# Fitting an antibody Fv to the helical face of an XkdX protein

A phenylalanine stands out from one helix of the target, an XkdX family protein from Eubacteriales, on a face that mixes hydrophobic and acidic side chains.

Target sequence: MKILISNKYYKTKEEAIEKLDVFFAMGKLTIDEYMELTMLAETVYTPPVVEPLPEEVPVEGTLAV

Starting Fv: VH: QVQLVQSGAEVKKPGSSVKVSCKASGYTSTHDFFSWVRQAPGQGLEYLGYILAHSGFTNYNEKFKGRVTITADKSTSTAYMELSSLRSEDTAVYYCARLYASLRLQSLAYVWGQGTMVTVSS VL: DVVMTQSPLSLPVTLGQPASISCRSSQSLVSDDGNSYLNWFQQRPGQSPRRLIYKASILASGVPDRFSGSGSGTDFTLKISRVEAEDVGVYYCMQSAGTTQTFGQGTKLEIK

Backbone model:
Amino acid sequence: MKILISNKYYKTKEEAIEKLDVFFAMGKLTIDEYMELTMLAETVYTPPVVEPLPEEVPVEGTLAV
Amino acid sequence: QVQLVQSGAEVKKPGSSVKVSCKASGYTSTHDFFSWVRQAPGQGLEYLGYILAHSGFTNYNEKFKGRVTITADKSTSTAYMELSSLRSEDTAVYYCARLYASLRLQSLAYVWGQGTMVTVSS
Amino acid sequence: DVVMTQSPLSLPVTLGQPASISCRSSQSLVSDDGNSYLNWFQQRPGQSPRRLIYKASILASGVPDRFSGSGSGTDFTLKISRVEAEDVGVYYCMQSAGTTQTFGQGTKLEIK
Repeated sequence: MKILISNKYYKTKEEAIEKLDVFFAMGKLTIDEYMELTMLAETVYTPPVVEPLPEEVPVEGTLAV
Repeated sequence: QVQLVQSGAEVKKPGSSVKVSCKASGYTSTHDFFSWVRQAPGQGLEYLGYILAHSGFTNYNEKFKGRVTITADKSTSTAYMELSSLRSEDTAVYYCARLYASLRLQSLAYVWGQGTMVTVSS
Repeated sequence: DVVMTQSPLSLPVTLGQPASISCRSSQSLVSDDGNSYLNWFQQRPGQSPRRLIYKASILASGVPDRFSGSGSGTDFTLKISRVEAEDVGVYYCMQSAGTTQTFGQGTKLEIK
């Protein structure tokens, strides 16, 4: 599971979490493993937040003042 | 700072039920693990069960099967433990504990509530 | 059920001296990832427990490095290199390798 999540084998974070839930319910993961893998999925599938900067808005506006 | 705050002490009669709450504050998570553990006076720690708050999945110590129910309310970050058919030997301090992902530590953190004294006496 | 057995149950130690606590499980605590899922907790008088060690040997955040854990599989040891007055309390091992959790009986550490 760790290798699959690290390499973004699953298309979405939600898909990865669903798989983790199933494996945990089957007794295939310890509590610690489950929690660590969910944290990894959150990190790998959450892209860095790149928000438009306010000054990115062009100044073509007539009120460059 | 994550803290777990439990409901206040209770005095119960044999045969009744008790429900203890455990509220997490200072950190929000959708993938919380809440465990319940008790300690009778002068005795060691005894596992009761856990809930995985995201999925609602629960596991119970077989010794308490049928008497313990663990639930969670994700909207309030609160876990609950209800123990029914109380007996004098259920007199104990009841602890909640939480395993959660700490981004600051980049690891799992394990924290305990302050404990709730439940006294069962006739 | 996994049974956890601690020894000794009572441990008087002189300040500044080392202390060692043993924990044995009735079954292997090794998961498929090769880690042993054994935890150590400290409970000071009148306080809630706190985790000292997880995965047999990894120190939890904020725990002094005079604490260490070792062992794998079924046999585990908690060591304190130099006992301090604040170390008084009861120490518990706990397994988290399966679908349940199980505590040892506890080891009461006393200064004298």

That residue, target F24, lay against heavy-chain Y50, L52 and F57, while the light chain faced target D32, E33 and E36. Numbering runs sequentially along each chain, without an antibody scheme. All structures were predicted, and effects on binding were computed from their interfaces rather than measured.

## 1. Light-chain D33S

Light-chain D33, uncomfortably near the like charge of target E33, became serine. The design ranked about level with the start. The pose shifted, and both the serine and light-chain Y37 hydrogen-bonded to E33, but relieving the repulsion apparently counted for little. The swap was dropped.

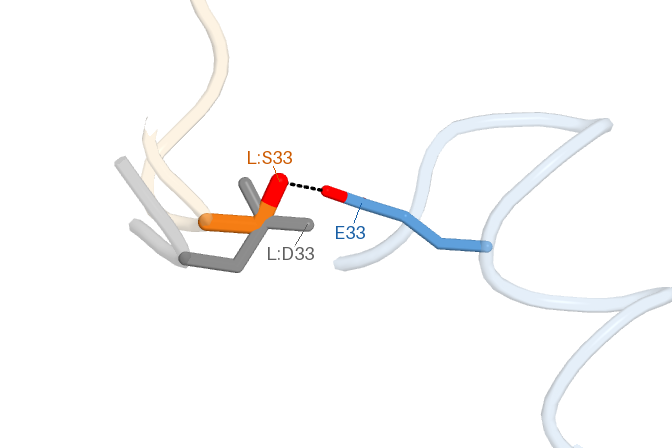
Light-chain D33S beside target E33, with the old side chain gray, the new one orange and the target blue. Here and below, any dashes link polar atoms that lie close in one sampled model; the description keeps to bonds found in a majority of the models.

## 2. Heavy-chain H31Y and F57Y, light-chain A97V

H31 rested on target I17 and T38, F57 covered F24 and A25, and A97 grazed T30. Swapping all three left the ranking essentially unchanged, so the start was retained. Y31 additionally reached target E42, while Y57 and V97 found no new partners.

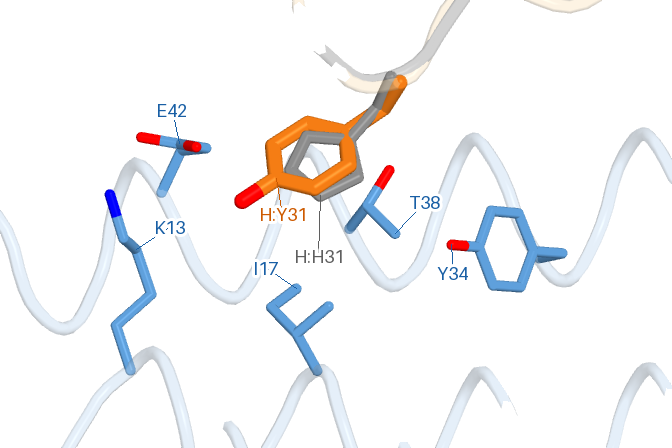
Heavy-chain H31Y with target K13, I17, Y34, T38 and E42.

## 3. Heavy-chain H31Y and L99Y, light-chain S96K

H31Y was now combined with swaps at L99, which touched target M35, and S96, which hydrogen-bonded to target D32. This ranked better and became the best design so far.

Y31 again reached target E42, Y99 added contact with I31 and a hydrogen bond to D32, and K96 lay against I31 while salt-bridging D32. Lysine plausibly suited this spot, offering methylenes to the isoleucine and a positive charge to the acid, though this design alone could not apportion credit.

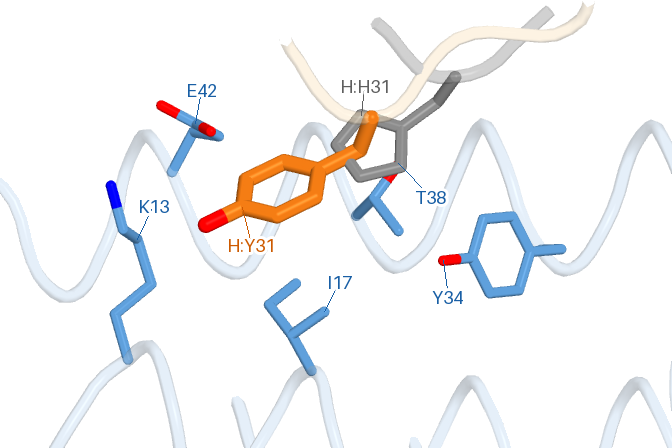
Heavy-chain H31Y among target K13, I17, Y34, T38 and E42.

## 4. Heavy-chain S29Y

S29, which had no lasting target contact, became tyrosine. The modelled interface improved, and the swap was carried forward.

Y29 settled against target M35 and T38, hydrogen-bonding to the T38 side chain and the backbone of T38 and M39. Heavy-chain Y31 and Q106 also gained hydrogen bonds to target E42 and T43, respectively. Tyrosine probably spanned a gap that serine could not, supplying both a packing surface and a polar tip.

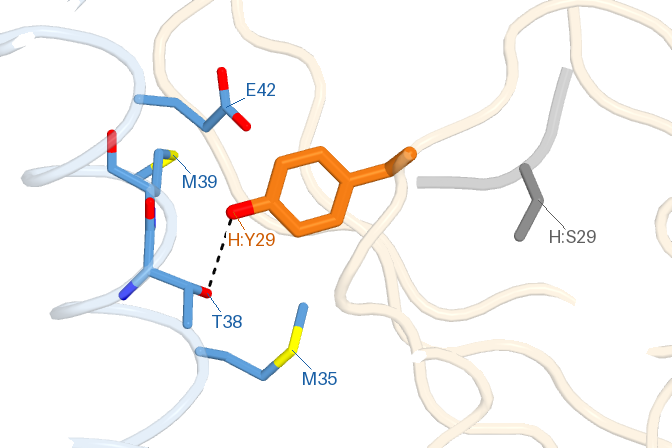
Heavy-chain S29Y with target M35, T38, M39 and E42.

## 5. Heavy-chain Y99D, light-chain V30L, S31R and D33N

Y99 contacted target I31, D32 and M35, and S31 hydrogen-bonded to target E33; V30 and, by now, D33 had no stable partners. Together the swaps were computed to be favorable, making this the best design so far.

R31 salt-bridged target E33, leaned on T30 and hydrogen-bonded to the K28 backbone. N33 also bonded to E33, while L30 stayed unengaged. D99 still touched target I31 and M35 but brought its charge near D32. A more positive light-chain loop may have outweighed that repulsion.

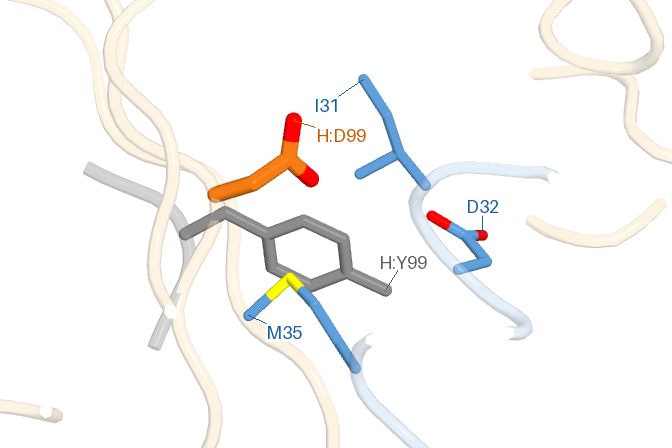
Heavy-chain Y99D with target I31, D32 and M35.

## 6. Heavy-chain Y31N and D99Y, light-chain N33K

Y31 spanned target I17, Y34, T38 and E42, D99 touched I31 and M35, and N33 bonded to E33. With these replaced, the design ranked far worse and was discarded.

In a shifted pose, N31 lost target Y34 and E42, K33 found no steady partner, and heavy-chain Y29 lost its hydrogen bonds. Those losses seemingly outweighed the bond that Y99 regained with target D32.

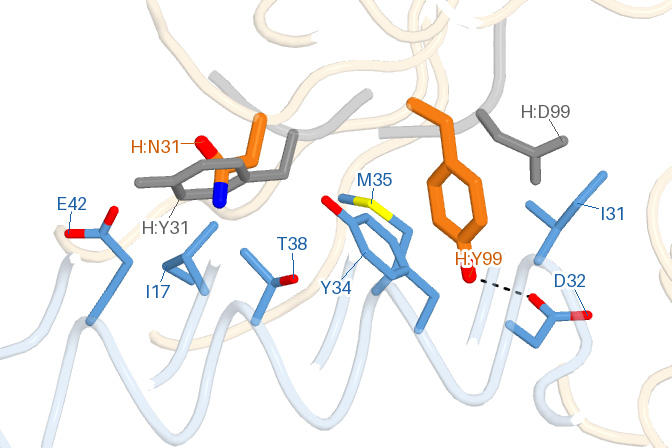
Heavy-chain Y31N and D99Y with target I17, I31, D32, Y34, M35, T38 and E42.

## 7. Light-chain K96S

K96, which lay on target I31 and salt-bridged D32, reverted to serine. The modelled interface deteriorated, so lysine stayed. Serine only brushed target T30 and D32. This lone swap isolated the lysine's contribution, which probably came from its reach and charge.

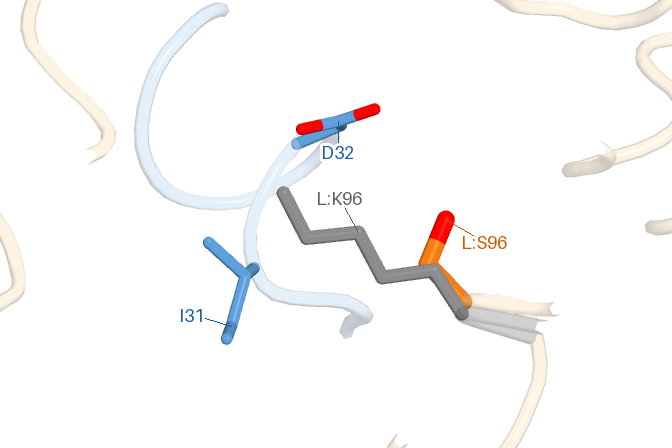
Light-chain K96S with target I31 and D32.

## 8. Heavy-chain Y100H

Y100, only skimming target M35, became histidine. The computed effect was neutral, and the swap was not kept. Histidine was equally peripheral, and extra contact between heavy-chain Y29 and target T38 brought no evident benefit.

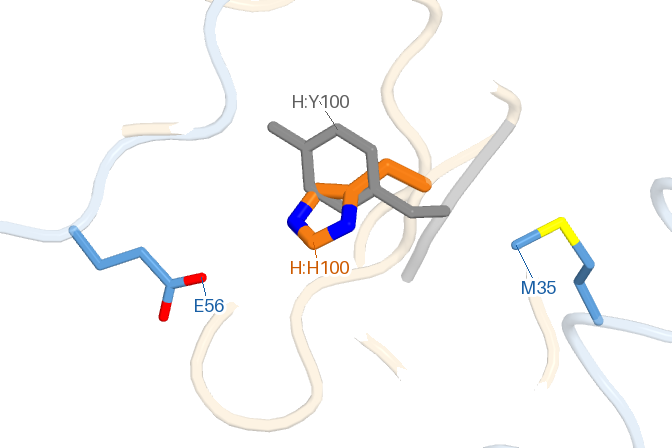
Heavy-chain Y100H with target M35 and E56.

## 9. Heavy-chain L52N, light-chain K96S and A97L

L52 sat against target F24 and Y34, K96 paired with D32, and A97 grazed T30. The swapped design ranked worse and was set aside.

N52 hydrogen-bonded to target Y34 but left F24, the K96 salt bridge vanished, and L97 remained marginal. Since K96S was unfavorable alone, any cost of L52N remained uncertain.

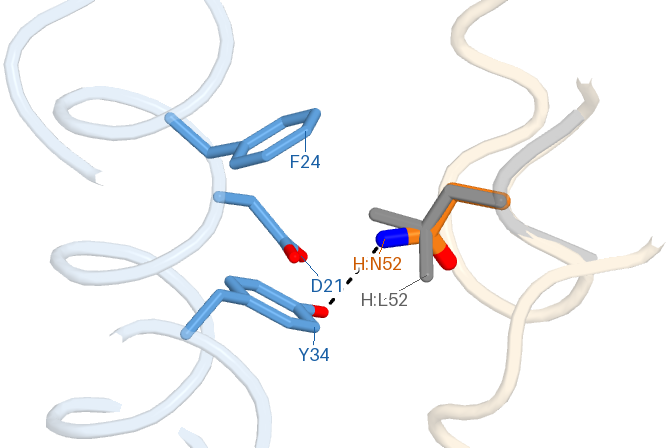
Heavy-chain L52N with target D21, F24 and Y34.

## 10. Light-chain R31S

R31, engaging target K28, T30 and E33, returned to serine. The ranking hardly moved, and arginine was retained. Serine hydrogen-bonded to E33 in a shifted pose, suggesting that arginine was not essential to the gain in design 5.

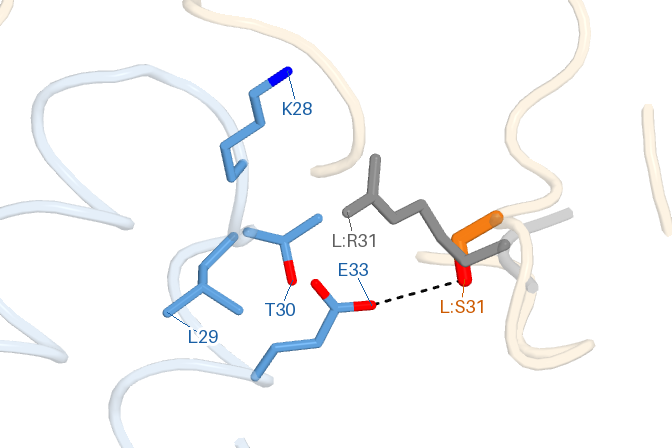
Light-chain R31S with target K28, L29, T30 and E33.

## 11. Heavy-chain F33M, S102M and L108Y, light-chain A97Q

F33 nestled among target F24, I31, Y34 and M35, and L108 covered D32, M35 and E36. S102 and A97 merely brushed target M39 and T30, respectively. The modelled interface deteriorated sharply, and none of the swaps survived.

The pose moved, and M33 held only target I31. Y108 traded target D32 for M39, M102 reached P58, and Q97 rested on T30. Removing an aromatic ring from the hydrophobic cluster was a likely cause, though it was not isolated.

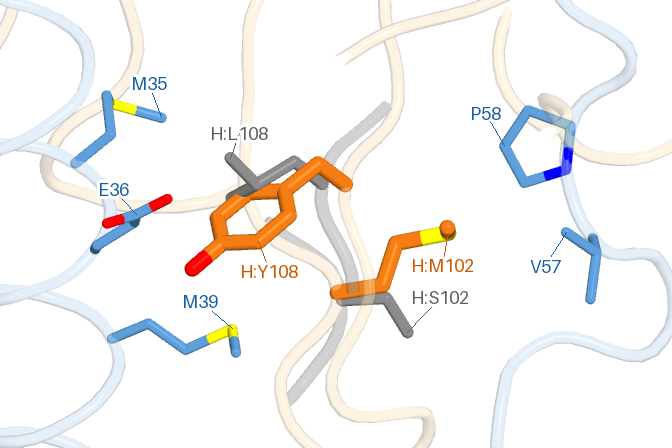
Heavy-chain L108Y and S102M with target M35, E36, M39, V57 and P58.

## 12. Heavy-chain L52I, F57Y and D99W, light-chain R31S

L52 and F57 shared target F24, D99 touched I31 and M35, and R31 paired with E33. The combination was computed to be strongly unfavorable and was dropped.

I52 and W99 kept their predecessors' packing partners and S31 bonded to target E33, but Y57 lost A25 and heavy-chain Y29 lost its hydrogen bonds. Because F57Y and R31S had appeared in neutral designs, suspicion fell on tryptophan's bulk or isoleucine's branching.

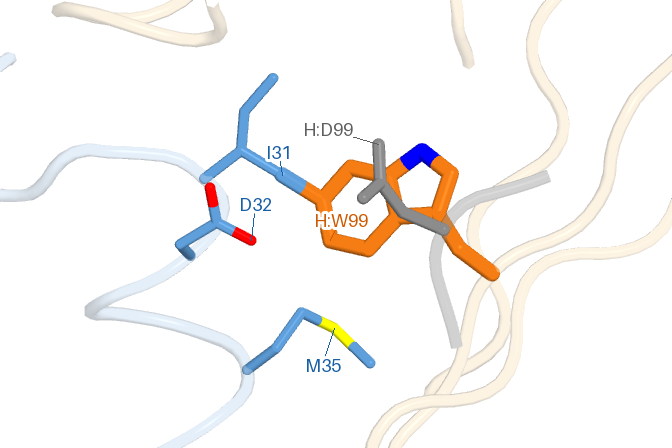
Heavy-chain D99W with target I31, D32 and M35.

## 13. Heavy-chain Q106G and S107E, light-chain K96S

Q106 lay on target M39 and hydrogen-bonded to T43, S107 skimmed M39, and K96 salt-bridged D32. This design ranked worse, leaving the best design so far in place.

G106 and E107 scarcely reached target M39, and both the hydrogen bond and the salt bridge disappeared. Losing the lysine could have sufficed to explain the decline.

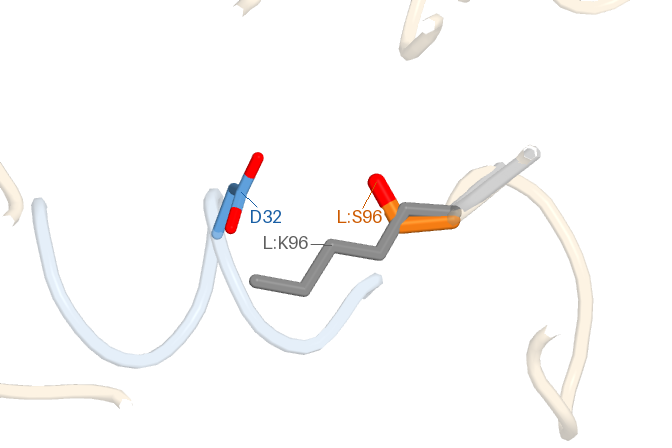
Light-chain K96S beside target D32.

## 14. Heavy-chain Y100G

Y100, at the fringe of target M35, lost its side chain altogether. The design ranked about the same and was not adopted. Glycine also made only glancing contact, so the ring apparently contributed little.

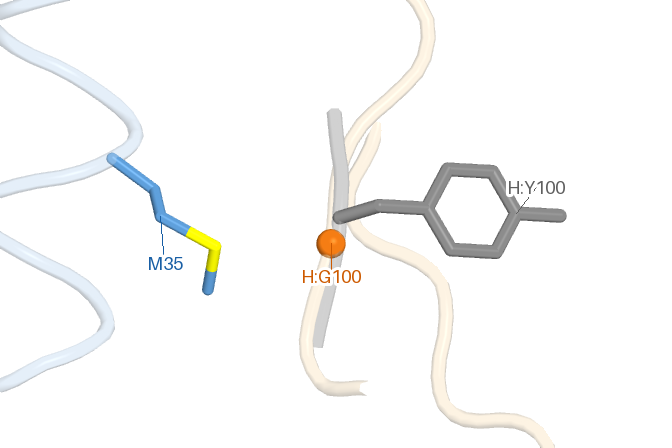
Heavy-chain Y100G beside target M35.

## 15. Heavy-chain Y31W, F57I and L108F, light-chain Y37G

Y31 touched target I17, Y34, T38 and E42; F57 covered F24 and A25; L108 met D32, M35 and E36; and Y37 lay across T30, D32 and E33. These swaps were computed to be unfavorable and were discarded.

W31 lost target Y34, I57 kept its partners, and F108 exchanged D32 for M39. G37 made no lasting contact, and light-chain N33 and K96 each loosened their hold on the target's acids. The missing tyrosine may have supported those neighbors.

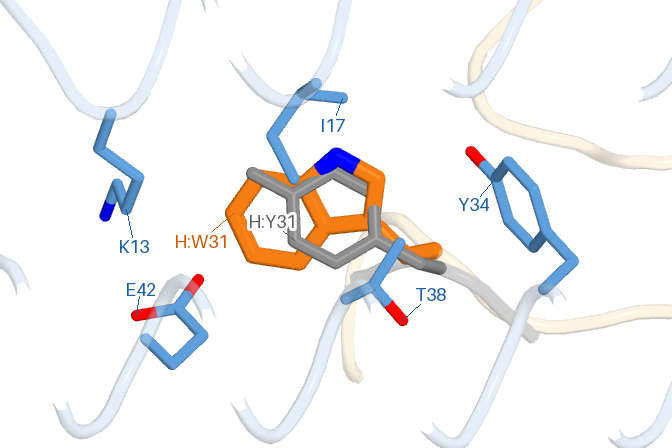
Heavy-chain Y31W with target K13, I17, Y34, T38 and E42.

## 16. Heavy-chain S55H and L108D, light-chain K55G

Heavy-chain S55 grazed target D21, L108 covered D32, M35 and E36, and light-chain K55 salt-bridged E36. The modelled interface deteriorated, and the swaps were dropped.

H55 settled against target D21, but D108 gave up its packing and approached the like charge of D32, while G55 lost the salt bridge. A more negative surface probably suited this acidic patch poorly.

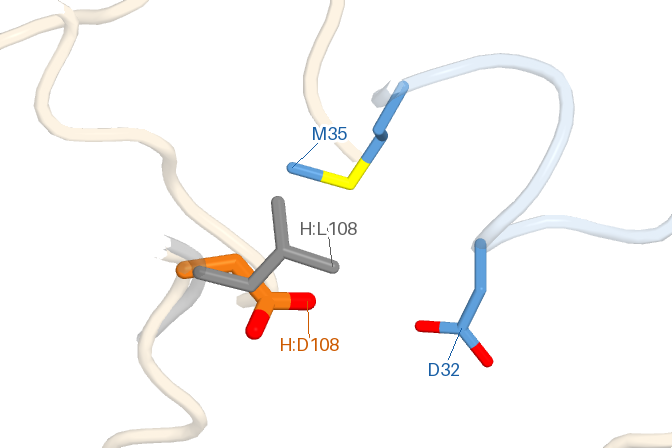
Heavy-chain L108D with target D32 and M35.

## 17. Light-chain R31L

R31, the partner of target K28, T30 and E33, became leucine. The ranking held roughly steady, and arginine stayed. Leucine hardly met T30 or E33, but the pose shifted and other Fv residues reached target E55, E60 and G61. Those contacts may have compensated, although design 10 also suggested that arginine was dispensable.

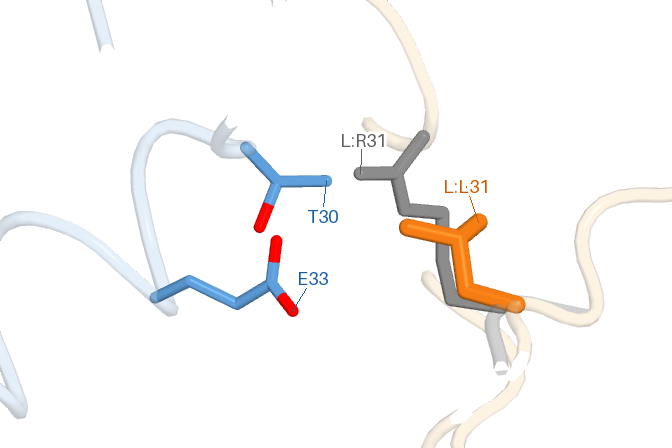
Light-chain R31L with target T30 and E33.

## What this target wants

Design 5 was the overall best, ranking far better than the start, with a confidently predicted interface. It carried heavy-chain S29Y, H31Y and L99D, and light-chain V30L, S31R, D33N and S96K.

Final Fv: VH: QVQLVQSGAEVKKPGSSVKVSCKASGYTYTYDFFSWVRQAPGQGLEYLGYILAHSGFTNYNEKFKGRVTITADKSTSTAYMELSSLRSEDTAVYYCARDYASLRLQSLAYVWGQGTMVTVSS VL: DVVMTQSPLSLPVTLGQPASISCRSSQSLLRDNGNSYLNWFQQRPGQSPRRLIYKASILASGVPDRFSGSGSGTDFTLKISRVEAEDVGVYYCMQKAGTTQTFGQGTKLEIK

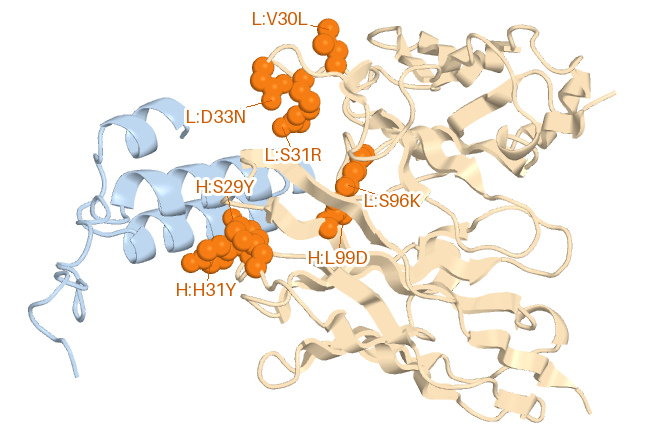
The final complex, with the target pale blue, the Fv pale orange and side chains that differ from the start as orange spheres.

The predictions most clearly favored tyrosine at heavy-chain 29, reaching target M35, T38 and M39, and lysine at light-chain 96, pairing with target D32. Single swaps supported both.

Combined swaps gave more tentative support to aromatic heavy-chain Y31 and F33 on the hydrophobic face, nonpolar heavy-chain L52 and F57 around target F24, and heavy-chain L108 over target M35. Opposite the target's acids, the preferred design placed hydrogen-bonding or positive side chains: light-chain N33, Y37 and K55. Heavy-chain 100 and light-chain 31 tolerated change.

The predictions argued against shortening the lysines, removing the contacting rings at heavy-chain 31 and 33 or light-chain 37, and putting an acid at heavy-chain 108. Charge alone was an imperfect guide, however: heavy-chain D99 sat near target D32 in the best design, and both designs that replaced it with an aromatic, alongside other swaps, ranked far worse.